The target was UPF0301 protein MED152_00225.

Target sequence: MSHLEPLKGRLLIAEPSILNDSSFNRAIILITEYTENNSVGFILNRPLDYVLKDLIPDIDSNFTVYQGGPVEQDNLYFVHKVPELIPDSIAISDGIFWGGNFDSLKQLLNSGELSSTDIRFFLGYSGWGKNQLKDEININSWFISENNIQNIFSENEDTFWRKKLLEKGGDYKLWANAPNDVSLN

Starting binder sequence: MSKKYIRITIVAFRIDENYRAKLIRSDAAPDVIKILLYDADGNRLLEGEAPADYDSVADAIEELIRLARAR

Predicted starting complex, target first:
């Protein structure tokens, strides 16, 4: 059976085999860079106990901040679907961008023009070195899923991983029905 | 190359046996420190802001503790 290649804009889904990995168990990662020498992504389903106004005092917004990964956790990143409103954004794939003009972003946040379905904020990112992600896929640490761009920021963090396993089907349905607080090897 | 992130510095520390705090500074607003006050168990109690200097932050922390004790 053929499987998807890891490409920018696709999702990495943590295999059940890594459920005891405290950093990445049940993680869903948006791939934002995939090259021969490195890969980069943001964990979509790991909320932190911060809202945006906790981090940036002149922003009146309660957007949840997420843990994007363990690398450079003192950097706040943002991924969004509104390049027409945020100039200088960098394309990830059709419809998904990251970064851009912060003054424009701040104005949009304070005006209430953005919803949590348009944009997500991350402290840190997930990174892989040369061949590391390819090797991890080859040993079944991850499988690849297409990304439903319309719903990328709308998924419930507590059920997103289970939903992806159910979509995968087959033996994955067993793991999707396991209790959330049980770690299995 | 365009700006791709905002630098956020978070410093966590124990004030005493009853209270802990986080101080948060953003490169987007470097003259202001956000202060988050917690109890010993890690529950968020109160939050505040202060100008980014030692005396202002110290005064704000003491005021937040005073307010927390009054609740």
């Amino acid at each position: 059976m053929s499987h998807l290649e890891p490409l920018k804009g696709r999702l990495l889904i943590a295999e059940p085999s890594i459920l005891n990995d405290s950093s990445f168990n049940r993680a869903i990662i948006l791939i934002t860079e995939y090259t021969e020498n490195n890969s980069v992504g943001f964990i979509l389903n790991r909320p932190l106990d911060y809202v945006l106004k906790d981090l940036i005092p002149d922003i009146d917004s309660n957007f949840t901040v997420y843990q994007g990964g363990p690398v450079e956790q003192d950097n706040l990143y943002f991924v969004h679907k509104v390049p027409e409103l945020i100039p200088d954004s960098i394309a990830i794939s059709d419809g998904i961008f990251w970064g851009g003009n912060f003054d424009s972003l701040k104005q949009l946040l304070n005006s209430g023009e953005l919803s949590s379905t348009d944009i997500r904020f991350f402290l840190g990112y997930s990174g892989w070195g040369k061949n590391q992600l390819k090797d991890e896929i080859n040993i079944n640490s991850w499988f690849i899923s297409e990304n439903n761009i319309q719903n990328i920021f709308s998924e419930n963090e507590d059920t997103f991983w289970r939903k992806k396993l159910l979509e995968k089907g087959g033996d994955y349905k067993l793991w999707a029905n396991a209790p959330n607080d049980v770690s299995l090897n | 190359m365009s700006k791709k992130y905002i630098r956020i510095t978070i410093v966590a520390f124990r004030i005493d046996e009853n209270y802990r705090a986080k101080l948060i500074r953003s490169d987007a607003a470097p003259d202001v420190i956000k202060i988050l006050l917690y109890d010993a168990d890690g529950n968020r109690l109160l939050e505040g802001e202060a100008p980014a200097d030692y005396d202002s932050v110290a005064d704000a922390i003491e005021e937040l503790i005073r307010l927390a004790r009054a609740r």

All structures here were computer models, and the effects on binding were predicted from them rather than measured.

The first design carried L36->V, in the binder's third strand, and ranked far lower than the starting sequence. Leucine had rested against the target's Y50 and D54, whereas valine, shorter by a carbon, made no lasting contact. The binder's K34 gained a salt bridge to target D54 but left P57. Position 36 probably needed the reach of leucine, and the starting sequence remained the reference.

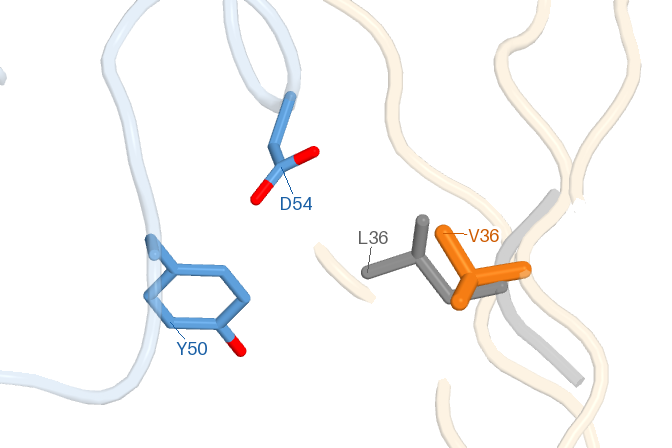
L36->V beside target Y50 and D54, with the old side chain in gray, the new one in orange and target residues in blue. Each close-up shows one of several predicted models, with close polar atoms joined by dashes; the description keeps to bonds found in a majority of the models.

With K34->T, in the same strand, predicted binding was improved. Lysine had lain against the target's D54 and P57 and hydrogen-bonded to the backbone of K53. Threonine stayed against D54 and bonded to that residue's backbone instead. Around it, binder I24 gained contact with target Y50 and D54, binder E49 formed a salt bridge with target K53, and binder E47 no longer sat near the like charge of D54. A compact hydrogen-bonding residue, well suited to a strand, may have let this face settle more closely. This design became the reference.

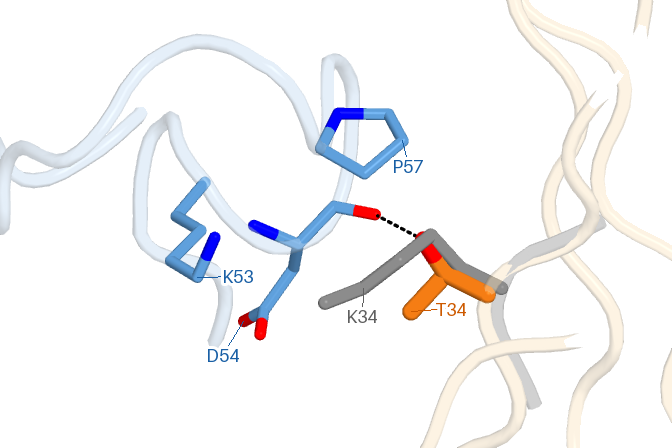
K34->T with target K53, D54 and P57.

M1->Q, at the binder's N-terminus, left predicted binding unchanged. Both residues made a backbone hydrogen bond with the target's F102, an interaction that needs no particular side chain. The mutation was not kept.

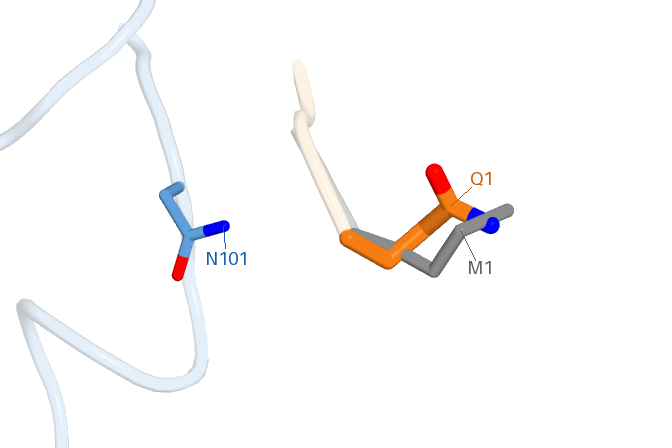
M1->Q near target N101.

T34->D was predicted to be highly damaging. Aspartate touched the target's P57 but lost threonine's packing and hydrogen bond with D54. Binder I24 also parted from D54, and binder E49 from target K53 and P57. A carboxylate is a poor hydrogen-bond donor and would be repelled by the acidic D54, so small size and polarity alone were apparently not enough here. T34 stayed.

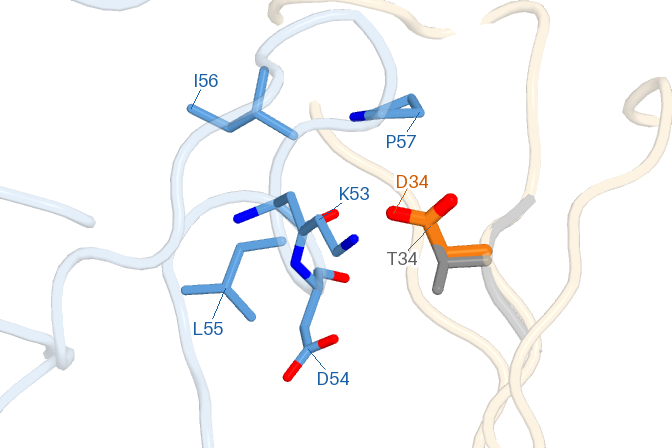
T34->D with the target stretch from K53 to P57.

Predicted binding was weaker with I10->M, in the binder's first strand. Methionine still met the target's Y50, as isoleucine had, but binder I24 lost target D54 and binder M1 lost its backbone bond to F102. The flexible, unbranched side chain may have supported the strand and its neighbors less well, although the local contacts gave no clear cause. The reference was retained.

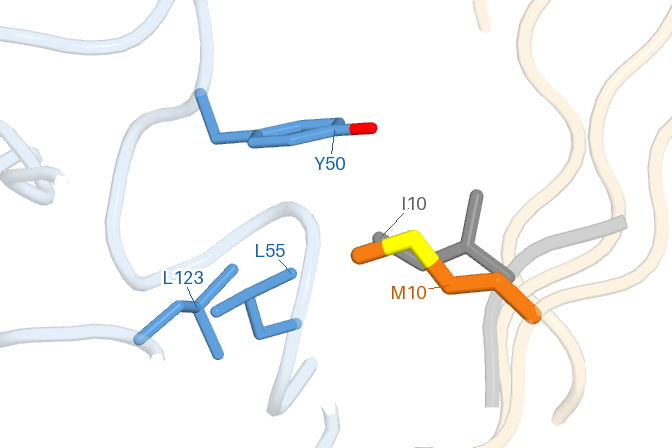
I10->M with target Y50, L55 and L123.

The charge reversal K3->E, in the binder's N-terminal loop, was predicted to be tolerated. Glutamate preserved the backbone hydrogen bond to the target's G100 and gave up lysine's contact with F102. Neither that contact nor the sign of the charge seemed to matter much, and K3 was left in place.

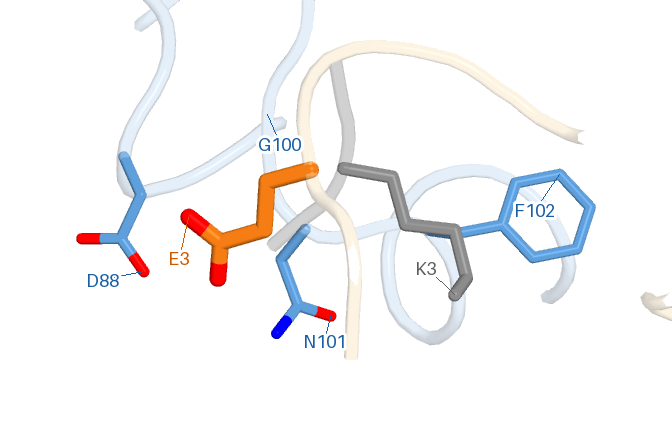
K3->E with target D88, G100, N101 and F102.

A28->V, in the loop after the binder's second strand, was predicted to stabilize the complex. Alanine had touched only the target's F102, while valine reached both F102 and I56. Its added methyl groups plausibly covered more of the nonpolar surface formed by these residues, shielding it from water. This design, carrying T34 and V28, became the reference.

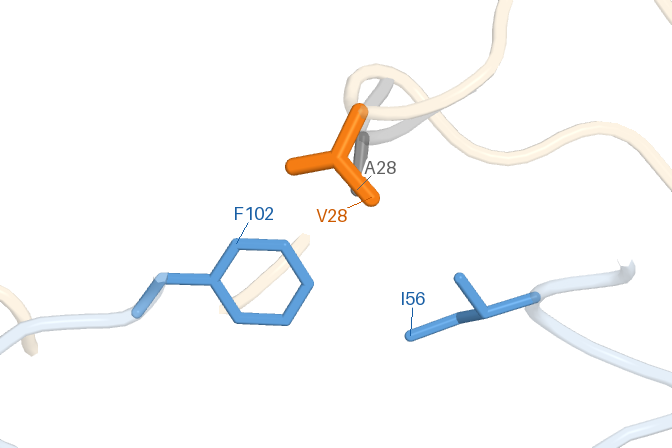
A28->V with target I56 and F102.

Nearby, in the second strand, S26->V sharply reduced predicted binding. Serine had only grazed the target's L55 and I56. Valine made firmer contact with I56, but the binder's I6 and V28 both lost theirs, and T34 lost its hydrogen bond to the backbone of target D54. The bulkier side chain seems to have acted as a wedge, gaining its own contact at its neighbors' expense. Serine was retained.

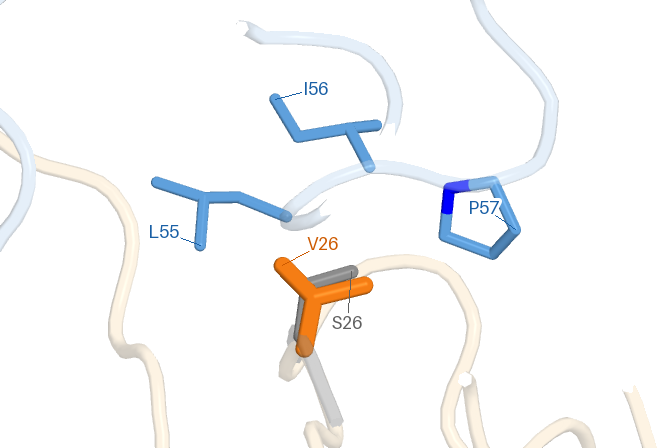
S26->V with target L55, I56 and P57.

M1->Q was tried again, now in the reference containing V28, and ranked about level with it. Methionine in this model only brushed the target's D88, whereas glutamine made a backbone hydrogen bond with F102. The bond brought no evident benefit, perhaps because a mobile chain end holds such bonds only loosely. The reference did not change.

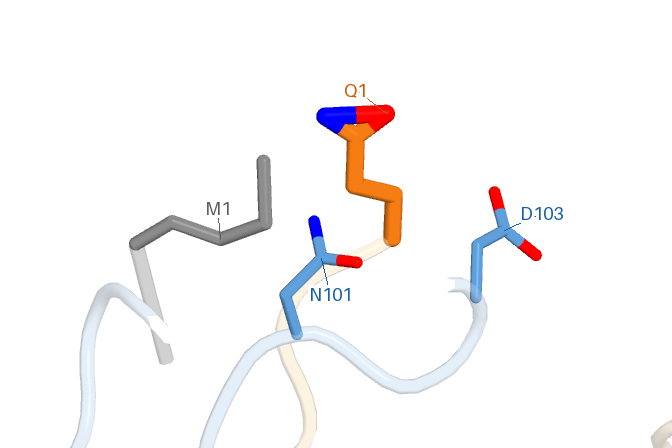
M1->Q near target N101 and D103, with the old binder superimposed on the new pose.

Predicted binding was also unchanged by Y5->F, just ahead of the binder's first strand. Phenylalanine lay against the target's N75 and Y77 as tyrosine had, suggesting that the ring supplied the interaction and the hydroxyl was dispensable. The mutation was not carried forward.

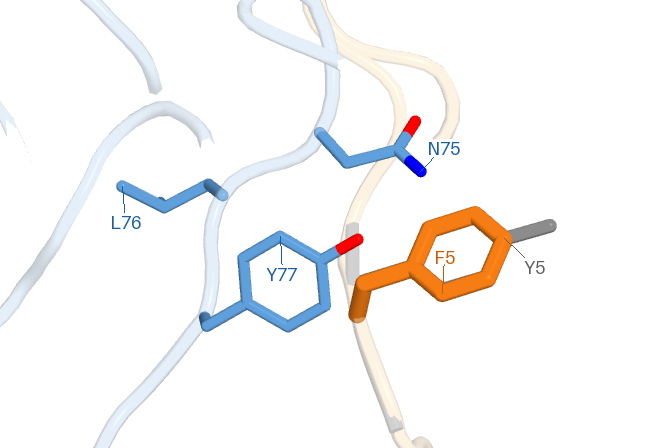
Y5->F with target N75, L76 and Y77.

The design with R44->S, in the loop following the binder's third strand, ranked lower. Arginine had formed a salt bridge with the target's D54 and a hydrogen bond to the backbone of D49, while serine made no persistent contact. Binder E47 again lay near the like charge of D54, binder K22 lost its packing against Y50, and the salt bridge from binder E49 to target K53 disappeared. A long, positive side chain appeared useful both for reaching this acidic patch and for offsetting the binder's own negative charge. R44 was kept.

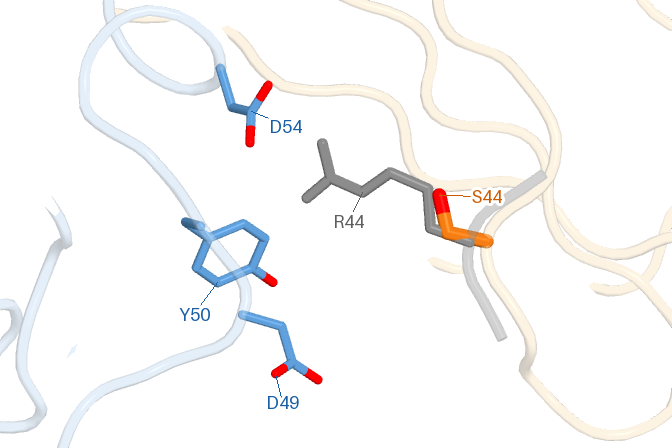
R44->S with target D49, Y50 and D54.

Y5->L was predicted to destabilize the complex. Leucine abandoned the target's N75 and Y77 for W98, which binder M1 now touched as well. Binder K4 lost its contacts with target I90 and W98, and binder K3 its backbone bond to G100. Since phenylalanine had been tolerated, a flat aromatic ring, more than hydrophobicity alone, probably held this segment in position. Tyrosine remained.

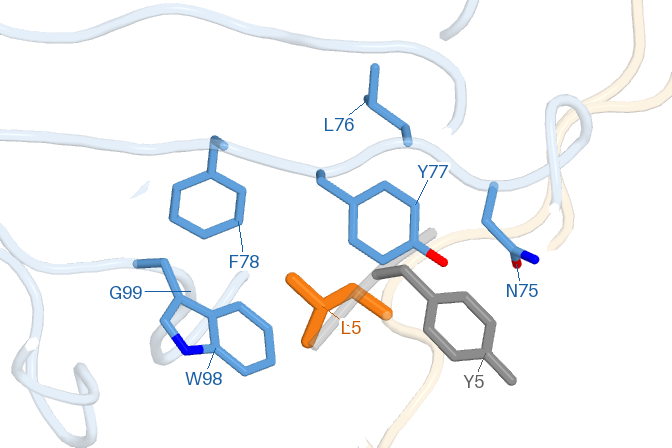
Y5->L with target N75 to F78, W98 and G99.

I6->H, in the binder's first strand, was predicted to be severely damaging. Isoleucine had nestled among the target's I56, L76 and F102 while its backbone hydrogen-bonded to L76. Histidine kept the backbone bond but packed only against F102. Binder K3 also lost its bond to G100, and binder E49 lost target K53 and P57. A flat, polar ring was presumably a poor match for this nonpolar cluster, and the mutation was discarded.

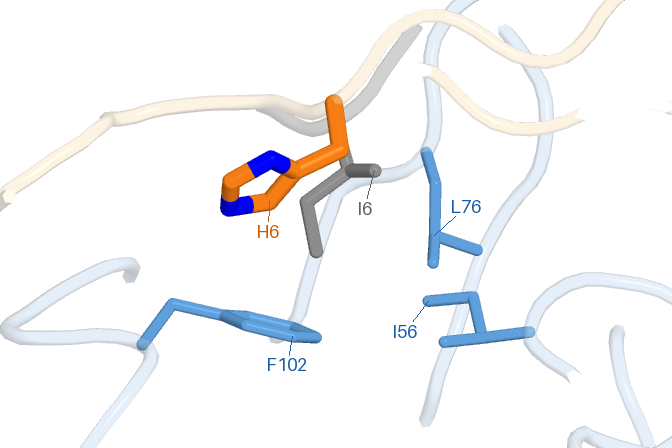
I6->H with target I56, L76 and F102.

With I6->L at the same position, predicted binding was much weaker than for the reference. Leucine retained the backbone bond and the packing against target L76 and F102, but it missed I56. Binder V28 lost I56 too, and binder E49 again left K53 and P57. Leucine matches isoleucine in size and is similarly nonpolar, so the branching pattern seemed decisive. Both replacements had given up I56, which pointed to that contact as a reason to keep isoleucine. I6 stayed.

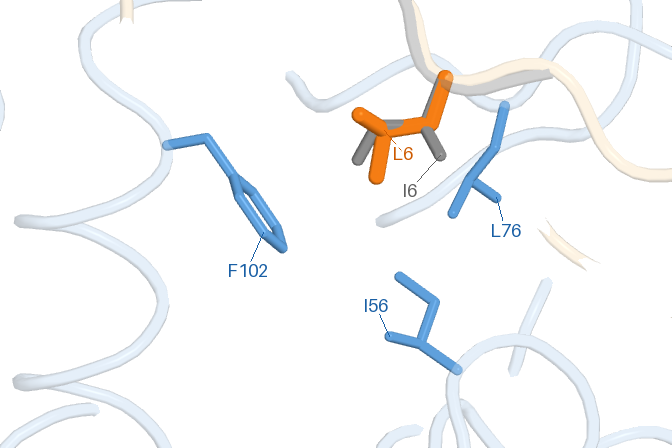
I6->L with target I56, L76 and F102.

Shortening a side chain with I10->A reduced predicted binding. Alanine no longer reached the target's Y50, and no other contact changed. Methionine had reached Y50 and had also ranked lower, so contact alone could not account for the preference. Isoleucine may have combined the right bulk with a branched shape that favors a strand, and it was retained.

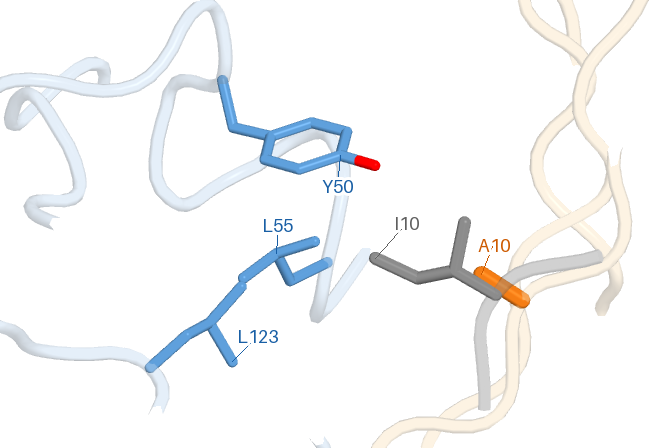
I10->A with target Y50, L55 and L123.

M1->R ranked alongside the reference. In place of methionine's glancing contact with the target's D88, arginine made the same backbone bond to F102 that glutamine had. Its positive charge found no salt-bridge partner, and the mutation was not adopted.

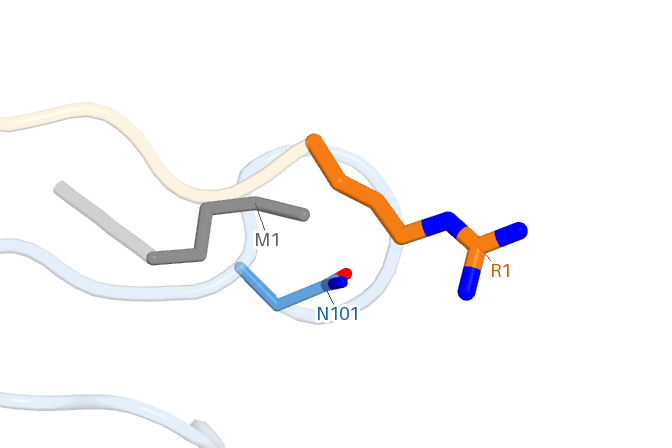
M1->R near target N101, with the old binder overlaid on the new pose.

I8->L, in the binder's first strand, was predicted to be tolerated. Isoleucine had packed against the target's L55, L76 and L123, and leucine kept only L55, along with the backbone hydrogen bond to D74. Binder R7 lost its packing and salt bridge with D74, and binder I10 lost Y50. The contacts did not explain why these losses cost so little, but position 8 accepted an exchange that position 6 had not. The reference kept I8.

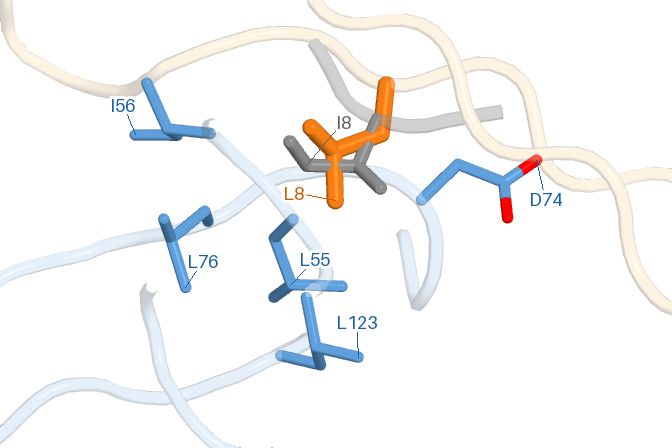
I8->L with target L55, I56, D74, L76 and L123.

For M1->W, predicted binding was weaker. Tryptophan found no stable contact with the target, not even the backbone bond to F102 seen with glutamine and arginine. Methionine had itself scarcely touched D88, so lost contacts offered little explanation. The large ring may simply have been awkward to accommodate at the chain end. The mutation was dropped.

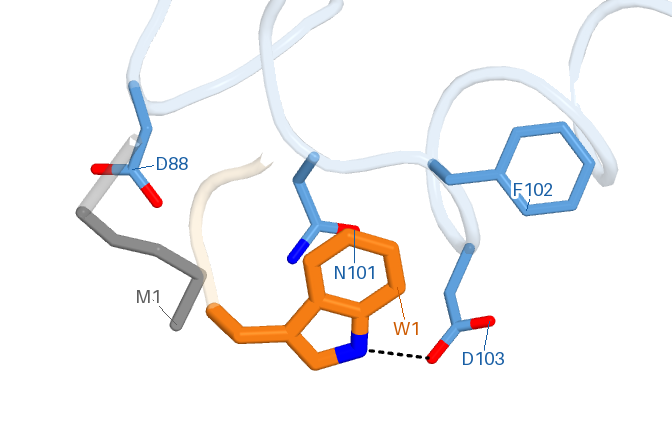
M1->W with target D88, N101, F102 and D103, the old binder superimposed on the new pose.

The best design overall carried K34->T and A28->V. It ranked far higher than the starting binder, and its interface was predicted with confidence.

Final binder sequence: MSKKYIRITIVAFRIDENYRAKLIRSDVAPDVITILLYDADGNRLLEGEAPADYDSVADAIEELIRLARAR

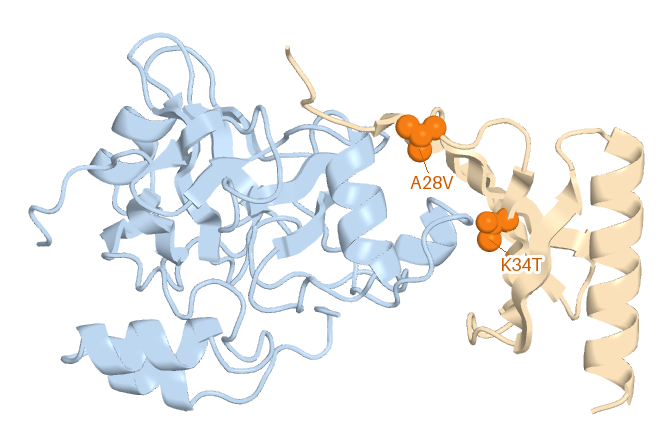
The final complex, with the target in pale blue, the binder in pale orange and the side chains that differ from the start as orange spheres.

Taken together, the predictions favored a binder whose first strand paired with the target's backbone, through I6 to target L76 and I8 to target D74, and laid nonpolar side chains over the adjoining surface. Position 6 was demanding, with isoleucine strongly preferred to leucine or histidine among the target's I56, L76 and F102. Valine at 28 extended that packing, while position 26 was better left as a small serine. Position 8 accepted either isoleucine or leucine against target L55, and position 5 called for an aromatic ring against target N75 and Y77.

Around the target's Y50 and D54, the predictions favored isoleucine at binder position 10, the reach of leucine at 36, threonine at 34 to hydrogen-bond with the backbone, and arginine at 44 to meet the negative charge. Binder K22 and I24 on target Y50, K4 on target I90 and W98, and the salt bridge from E49 to target K53 completed this picture, though those positions were never mutated. Positions 1 and 3 offered no predicted gain and accepted the polar or charged residues tried. The changes to avoid were an acidic residue at 34, shorter side chains at 10, 36 or 44, methionine at 10, leucine at 5, added bulk at 26 and tryptophan at the N-terminus.